# Mutations in a minibinder against a plant leucine-rich repeat protein

The target is a leucine-rich repeat-containing N-terminal plant-type domain-containing protein from Acereae.

Target sequence: MGSSWSFFTFMNLCFLFFFLQLTASSSRKPLCHEVEHYALIQFKESLFIDKSWVQLGISNDPSAYCKTALWNLEENSDCCSWDGVECNEETGYVIKLDLSSSCLYGSINSTSTLFHLVHLQWLSLAHNDFNDSKIPSGIMNLSRLLHLNLSISHFSGQIPPEMLELSNLEFLDLSHNSLQG

Starting binder: DDERTYIIIFTPINPSTARGRMTDSDGNTIEFEVTIPGADTIDEFLRALARKVIRALLLEIRELLKQGIILVPLTVRIEDGKVVVDLSLRDN

Here is the predicted structure of the unmutated complex.
Amino acid sequence: MGSSWSFFTFMNLCFLFFFLQLTASSSRKPLCHEVEHYALIQFKESLFIDKSWVQLGISNDPSAYCKTALWNLEENSDCCSWDGVECNEETGYVIKLDLSSSCLYGSINSTSTLFHLVHLQWLSLAHNDFNDSKIPSGIMNLSRLLHLNLSISHFSGQIPPEMLELSNLEFLDLSHNSLQG
Amino acid sequence: DDERTYIIIFTPINPSTARGRMTDSDGNTIEFEVTIPGADTIDEFLRALARKVIRALLLEIRELLKQGIILVPLTVRIEDGKVVVDLSLRDN
Repeated sequence: MGSSWSFFTFMNLCFLFFFLQLTASSSRKPLCHEVEHYALIQFKESLFIDKSWVQLGISNDPSAYCKTALWNLEENSDCCSWDGVECNEETGYVIKLDLSSSCLYGSINSTSTLFHLVHLQWLSLAHNDFNDSKIPSGIMNLSRLLHLNLSISHFSGQIPPEMLELSNLEFLDLSHNSLQG
Repeated sequence: DDERTYIIIFTPINPSTARGRMTDSDGNTIEFEVTIPGADTIDEFLRALARKVIRALLLEIRELLKQGIILVPLTVRIEDGKVVVDLSLRDN
């Protein structure tokens, strides 16, 4: 009787372990939402990649690289795995976009699809070249932002009154641009 | 052409009050108090304080820019249990 009890216990543990291994894998599609996937690609395509800014000005910055270079629209591409992109693991919405020192050059305005990422909580565009763009009024659409860094990016003109709509900000950096009245 | 730098530090005193200390580049110091709705934890207080500080600074700085003043550095952050502001303005 002791051997059959020990055998039952062993078999139960083996079944539990085997079951855990067989149920550990769940095949699911990436959680990146199609609207945000498209918005990130359109944002990427609205700008140039200019490696000279990184290579000439940040030669000793090991974190600098062109983060958007490998973003693509291929059918199985998950934007939540892209460089600089972080998503909420439960909802799949993009909550963080870190494009600091990312070789970005060009103009940005309020029609940018960046402002379609309405779940964004953390945004940095620091250390890029937005070619004297004004900070776009479309920034108000990112009402969930806790962190905004636009430093050292050749922004010009006025701080838009729409930035006052960002009532959740806990970090702000507008340093070293050409902002004025 | 003159650039004036301000460091403003908000230190929590109690669940609804912080002491602000502003030091300019000439070493002049002004102290004041800020009251906000009370919070249960220090982290909640600091986040609420940072939001109020950011909004107040954005309102004031936008008016200064309309008067021809140039913004150089502006950062607002939570650091070491305080809200810290670095601000530099240049009169054109």

All structures and changes in binding described here are computed, not measured.

## 1. Positions 69 and 75

The first variant puts valine in place of the binder's Ile69, a loop residue without steady target contact, and lysine in place of Thr75, a strand residue against the target's Asp173. Its predicted affinity exceeds that of the starting design, and it becomes the template for further mutations. Val69 grazes target Gln180, while Lys75 spans Phe171 and Asp173. A long, positive side chain may suit this aromatic and acidic pair, though neither mutation is tested alone.

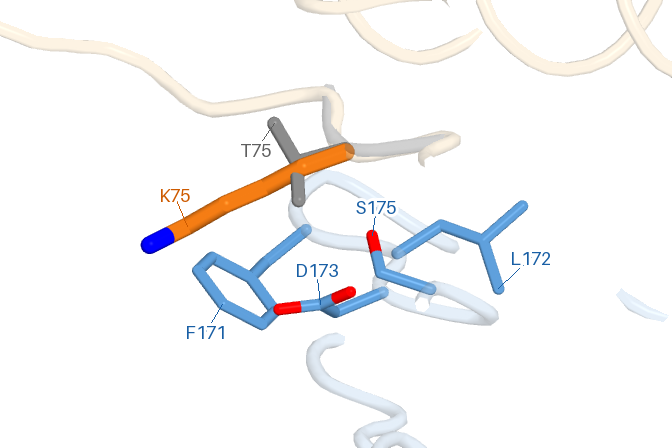
Lysine in place of Thr75 near Phe171 and Asp173, with the old side chain gray, the new orange and target residues blue. These views use one predicted model apiece and draw its polar contacts as dashes; the text goes by what most predictions agree on, which may be fewer bonds.

## 2. Positions 62 and 77

Tyrosine replaces helix residue Arg62, which hydrogen-bonds to target Ile159's backbone and touches Ile159 and Pro161. Serine replaces Arg77, which rests on target Phe171. After these mutations, the binder likely binds far more loosely, so the template stands. Ser77 still meets Phe171, but Tyr62 retains only Pro161. Losing Ile159 altogether may contribute.

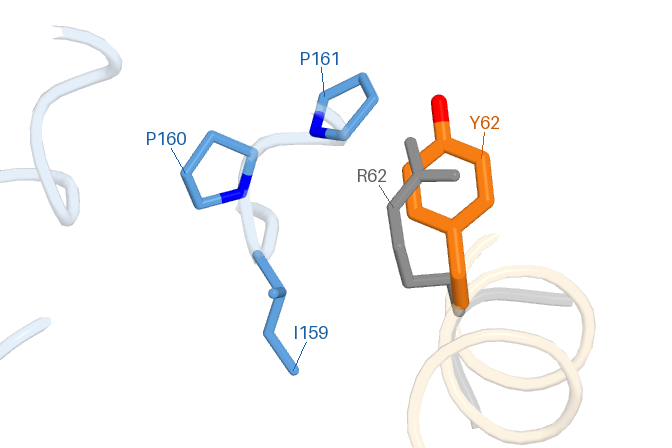
Tyrosine in place of Arg62, beside target Ile159 to Pro161.

## 3. Positions 47 and 71

Lysine replaces Arg47, a helix residue salt-bridged to target Glu170, and asparagine replaces Leu71, which brushes target Ile159, Leu174 and Leu179. Together they yield a looser predicted binder and are dropped. Lys47 touches Glu170 without the bridge, Asn71 shifts toward Asn177 and Ser178, and binder Leu74 loses its hydrogen bond to Ser175. Polar asparagine may fit poorly among hydrophobic neighbours, but either mutation could be responsible.

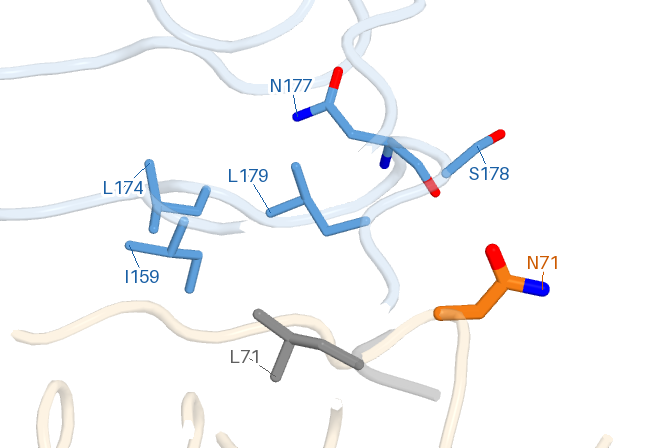
Asparagine in place of Leu71, with target Ile159, Leu174 and Asn177 to Leu179.

## 4. Position 65

Phenylalanine replaces helix residue Leu65, which contacts target Ile159 and Gln180 and shares a backbone hydrogen bond with Gly181. From what the model says, this likely diminishes binding greatly, and leucine stays. The ring touches more residues, but the Gly181 bond disappears and binder Arg62 loses Ile159. The extra bulk probably crowds this end of the interface.

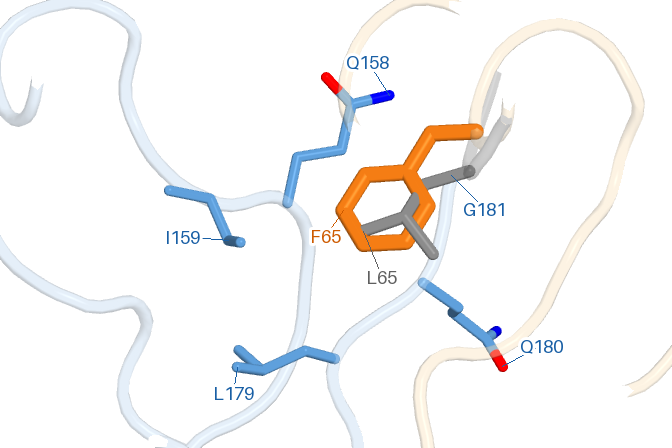
Phenylalanine in place of Leu65, among target Gln158, Ile159 and Leu179 to Gly181.

## 5. Positions 47 and 54

Glutamine replaces Arg47, the partner of target Glu170, and leucine replaces helix residue Ile54, which lies against target Leu169 through Leu172. Our model suggests that the pair severely hinders recognition, and the template is retained. The complex cannot be placed reliably, so contacts cannot show whether lost charge or altered shape is responsible.

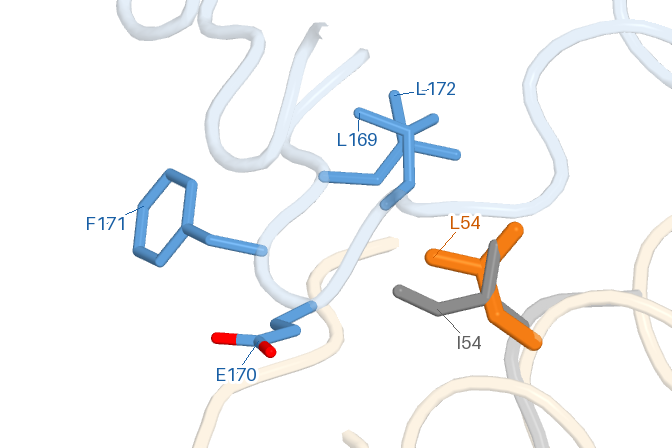
Leucine in place of Ile54, with target Leu169 to Leu172.

## 6. Positions 75 and 76

Proline replaces Lys75, beside target Phe171 and Asp173, and isoleucine replaces Val76, whose backbone pairs with target Leu172. Assessed computationally, this variant underperforms the template and is set aside. Both positions keep their contacts, but binder Val72 and Leu74 lose their hydrogen bonds to Leu174, Ser175 and His176. Proline, with its constrained backbone, plausibly distorts the strand pairing.

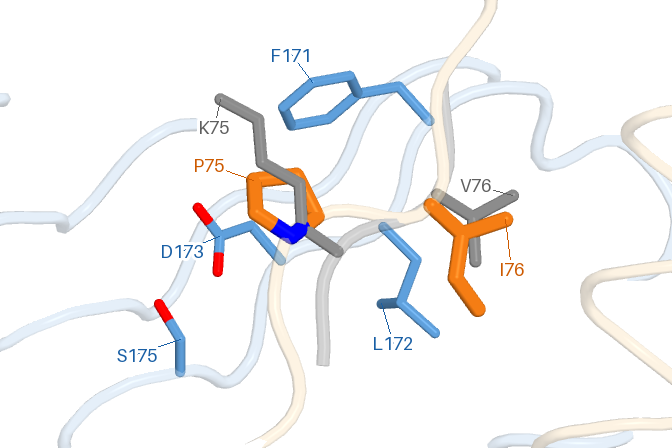
Proline and isoleucine in place of Lys75 and Val76, near target Phe171 to Asp173.

## 7. Position 73

Alanine replaces strand residue Pro73, which only skims target Ser175 and His176. The predicted affinity conferred by alanine exceeds the template's, making this variant the new template. Ala73 touches just as lightly, but binder Leu71 now settles against Leu179. Removing proline may let the strand lie better along the target.

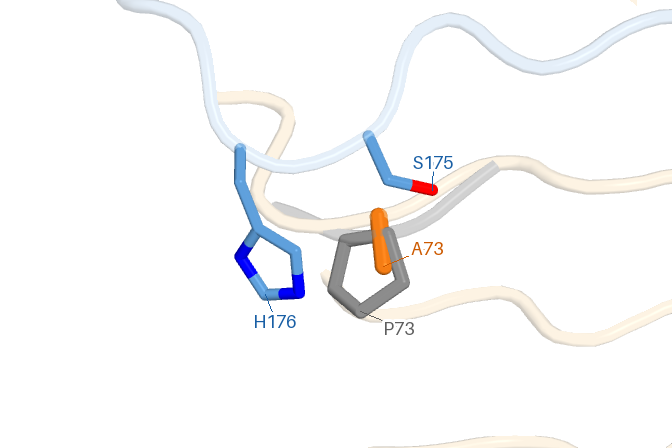
Alanine in place of Pro73, beside target Ser175 and His176.

## 8. Positions 62 and 69

Valine replaces Arg62, now against target Ile159 through Pro161, and serine replaces Val69, which grazes target Gln180. After these mutations, the binder likely binds as before, and neither is kept. Ser69 remains peripheral. Val62 lacks arginine's hydrogen bond but, unlike tyrosine, still touches Ile159, suggesting that this packing matters more than the bond.

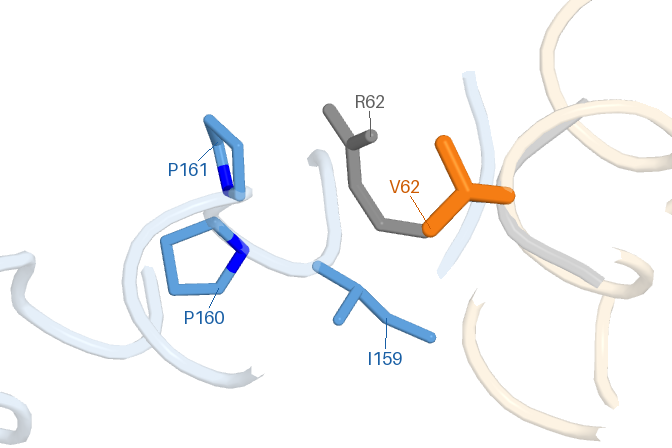
Valine in place of Arg62, beside target Ile159 to Pro161.

## 9. Position 59

Glutamate replaces helix residue Leu59, which touches target Leu164. It yields a predicted binder equivalent to the template, which stays. Glu59 keeps the contact, and binder Arg55 also leans on Leu164. The position is perhaps exposed enough to accept a charge.

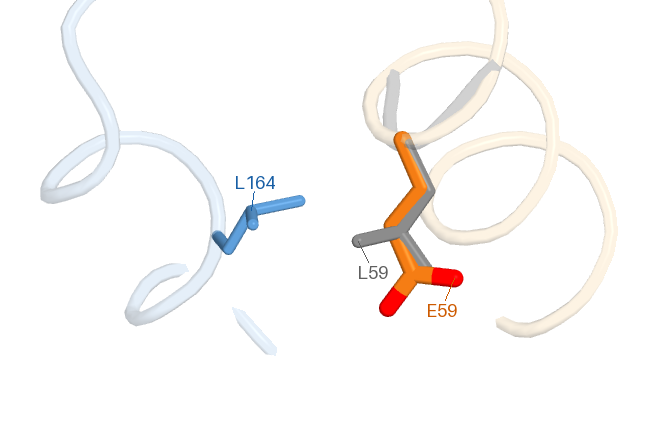
Glutamate in place of Leu59, beside target Leu164.

## 10. Positions 58 and 72

Valine replaces helix residue Leu58, which contacts target Met163, Leu164 and Leu172. Threonine replaces Val72, whose backbone pairs with target His176. According to the model, these likely have no effect on binding, and the template is unchanged. The shorter Val58 misses Leu172, while Thr72 adds a hydrogen bond to His176 and binder Arg62 reaches Gln158. Gains and losses may cancel.

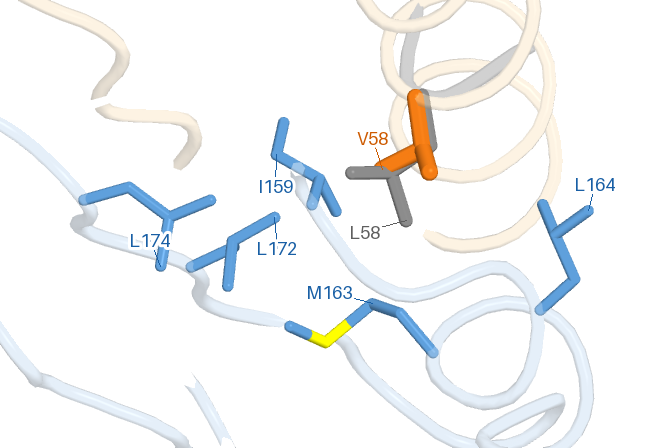
Valine in place of Leu58, near target Met163, Leu164 and Leu172.

## 11. Positions 51 and 66

Serine replaces helix residue Arg51, which touches target Asn168 and salt-bridges Glu170. Threonine replaces Lys66, in faint contact with target Gly181. Our model suggests that recognition is unaffected, and neither is adopted. Thr66 stays marginal, while Ser51 hydrogen-bonds to Leu169's backbone, possibly offsetting the lost bridge.

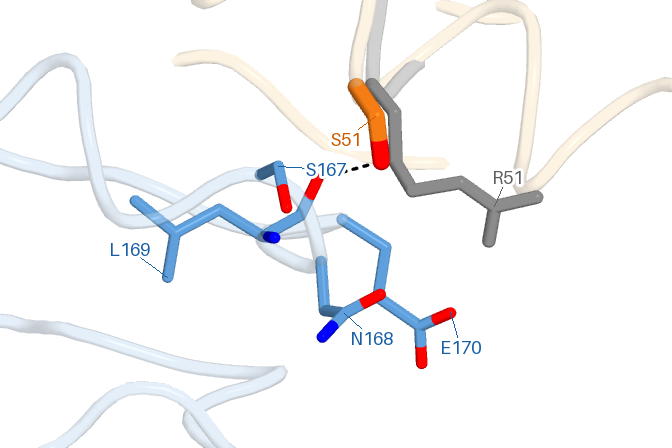
Serine in place of Arg51, beside target Ser167 to Glu170.

## 12. Positions 58 and 76

Isoleucine replaces Leu58, against target Met163, Leu164 and Leu172, and leucine replaces Val76, backbone-paired with target Leu172. Assessed in the model, the variant performs like the template, which remains. All these contacts persist, probably because Ile58 is similarly hydrophobic and position 76 binds through its main chain.

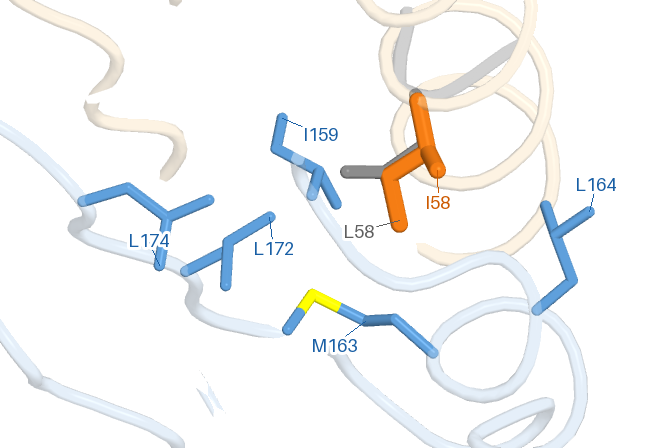
Isoleucine in place of Leu58, near target Met163, Leu164 and Leu172.

## 13. Position 55

Tyrosine replaces helix residue Arg55, which hydrogen-bonds to target Leu164's backbone. The predicted affinity equals the template's, so arginine stays. Tyr55 rests against Leu164 instead, apparently an even trade of packing for a polar bond.

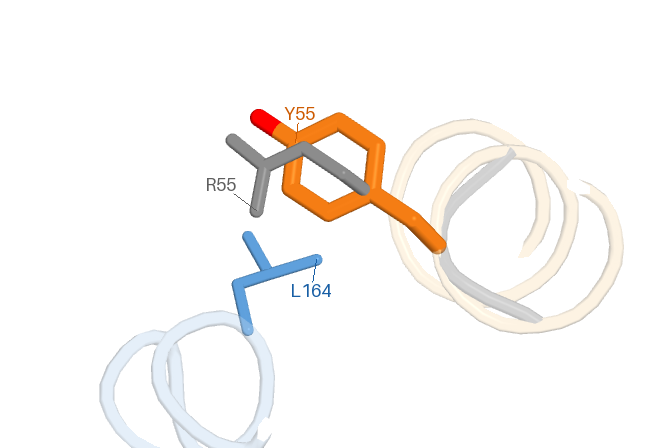
Tyrosine in place of Arg55, beside target Leu164.

## 14. Position 54

Asparagine replaces Ile54, which covers target Leu169 through Leu172. After this mutation, the binder likely binds as before, and isoleucine is retained. Asn54 gives up that packing but hydrogen-bonds to Leu169's backbone, which may compensate. Variant 5's predicted loss therefore seems unlikely to reflect a strict need for isoleucine.

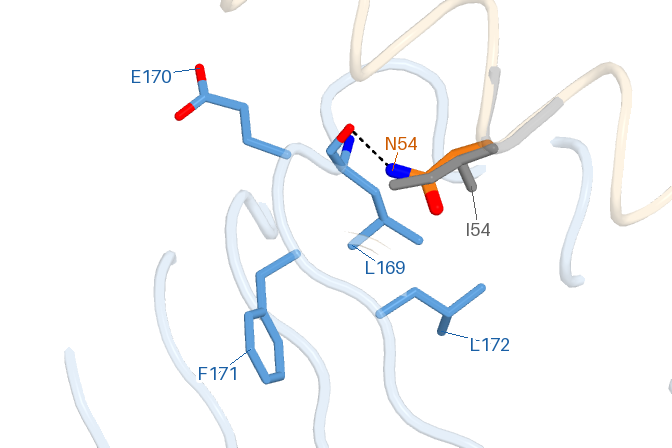
Asparagine in place of Ile54, with target Leu169 to Leu172.

## 15. Position 73

Valine replaces Ala73, which skims target Ser175 and His176. The result is predicted to be an equivalent binder and is not carried forward. Val73 meets Ser175 more fully, consistent with alanine's earlier advantage arising from the removal of proline.

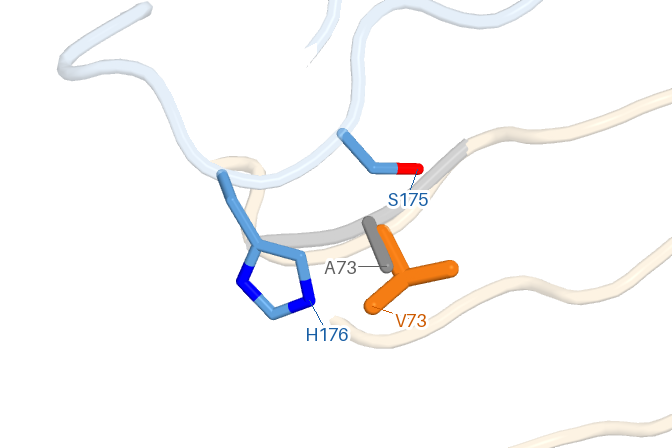
Valine in place of Ala73, beside target Ser175 and His176.

## 16. Position 78

Arginine replaces strand residue Ile78, in slight contact with target Glu170. From what the model says, binding is likely unaffected, and the template stands. Arg78 forms a salt bridge with Glu170, perhaps redundant because binder Arg51 already pairs with that acid in the template.

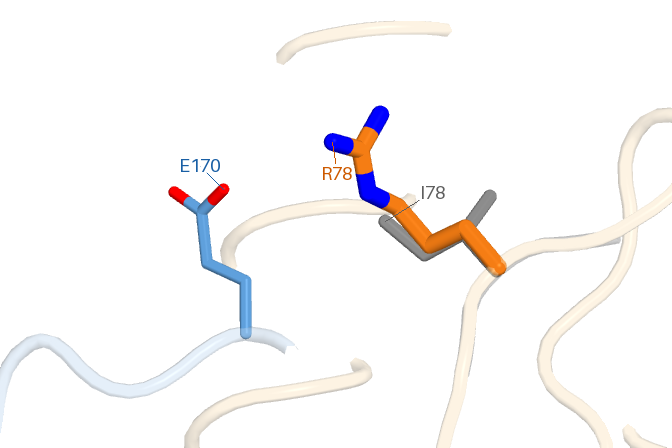
Arginine in place of Ile78, beside target Glu170.

## What the predictions favor

The best design is variant 7, carrying Val69, Ala73 and Lys75. It is predicted to bind far better than the starting design, with a confidently modelled interface.

Final binder: DDERTYIIIFTPINPSTARGRMTDSDGNTIEFEVTIPGADTIDEFLRALARKVIRALLLEIRELLKQGVILVALKVRIEDGKVVVDLSLRDN

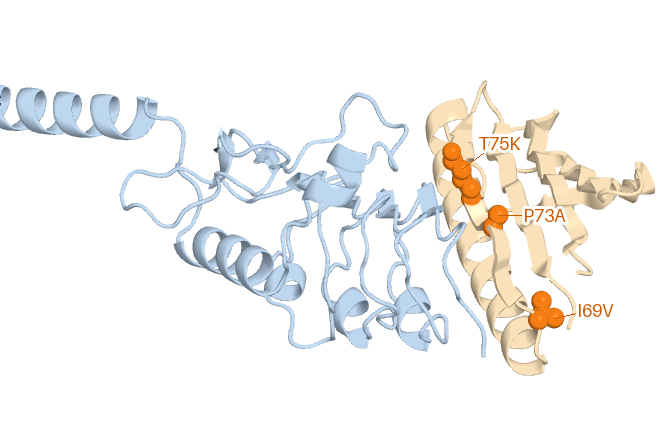
The final complex, target pale blue and binder pale orange, with side chains that differ from the start as orange spheres.

The predictions favor a binder strand whose backbone at 71, 72, 74 and 76 pairs with target Leu179, His176, Leu174 and Leu172. Alanine or valine suits 73, and the favored designs have leucine at 71 and lysine at 75, over target Phe171 and Asp173. Proline at 73, and probably at 75, is best avoided.

On the binder's helix, they favor leucine over phenylalanine at 65, an aliphatic residue at 58 against target Met163 and Leu164, and a side chain at 62 that stays on target Ile159, as arginine and valine do. Positions 51, 54, 55 and 59 tolerate quite different chemistry when some contact remains. Arg47 is prudent to keep, although it is never mutated alone and touches target Glu170 without a salt bridge in the final model. Adding another bridge to Glu170 brings no predicted gain.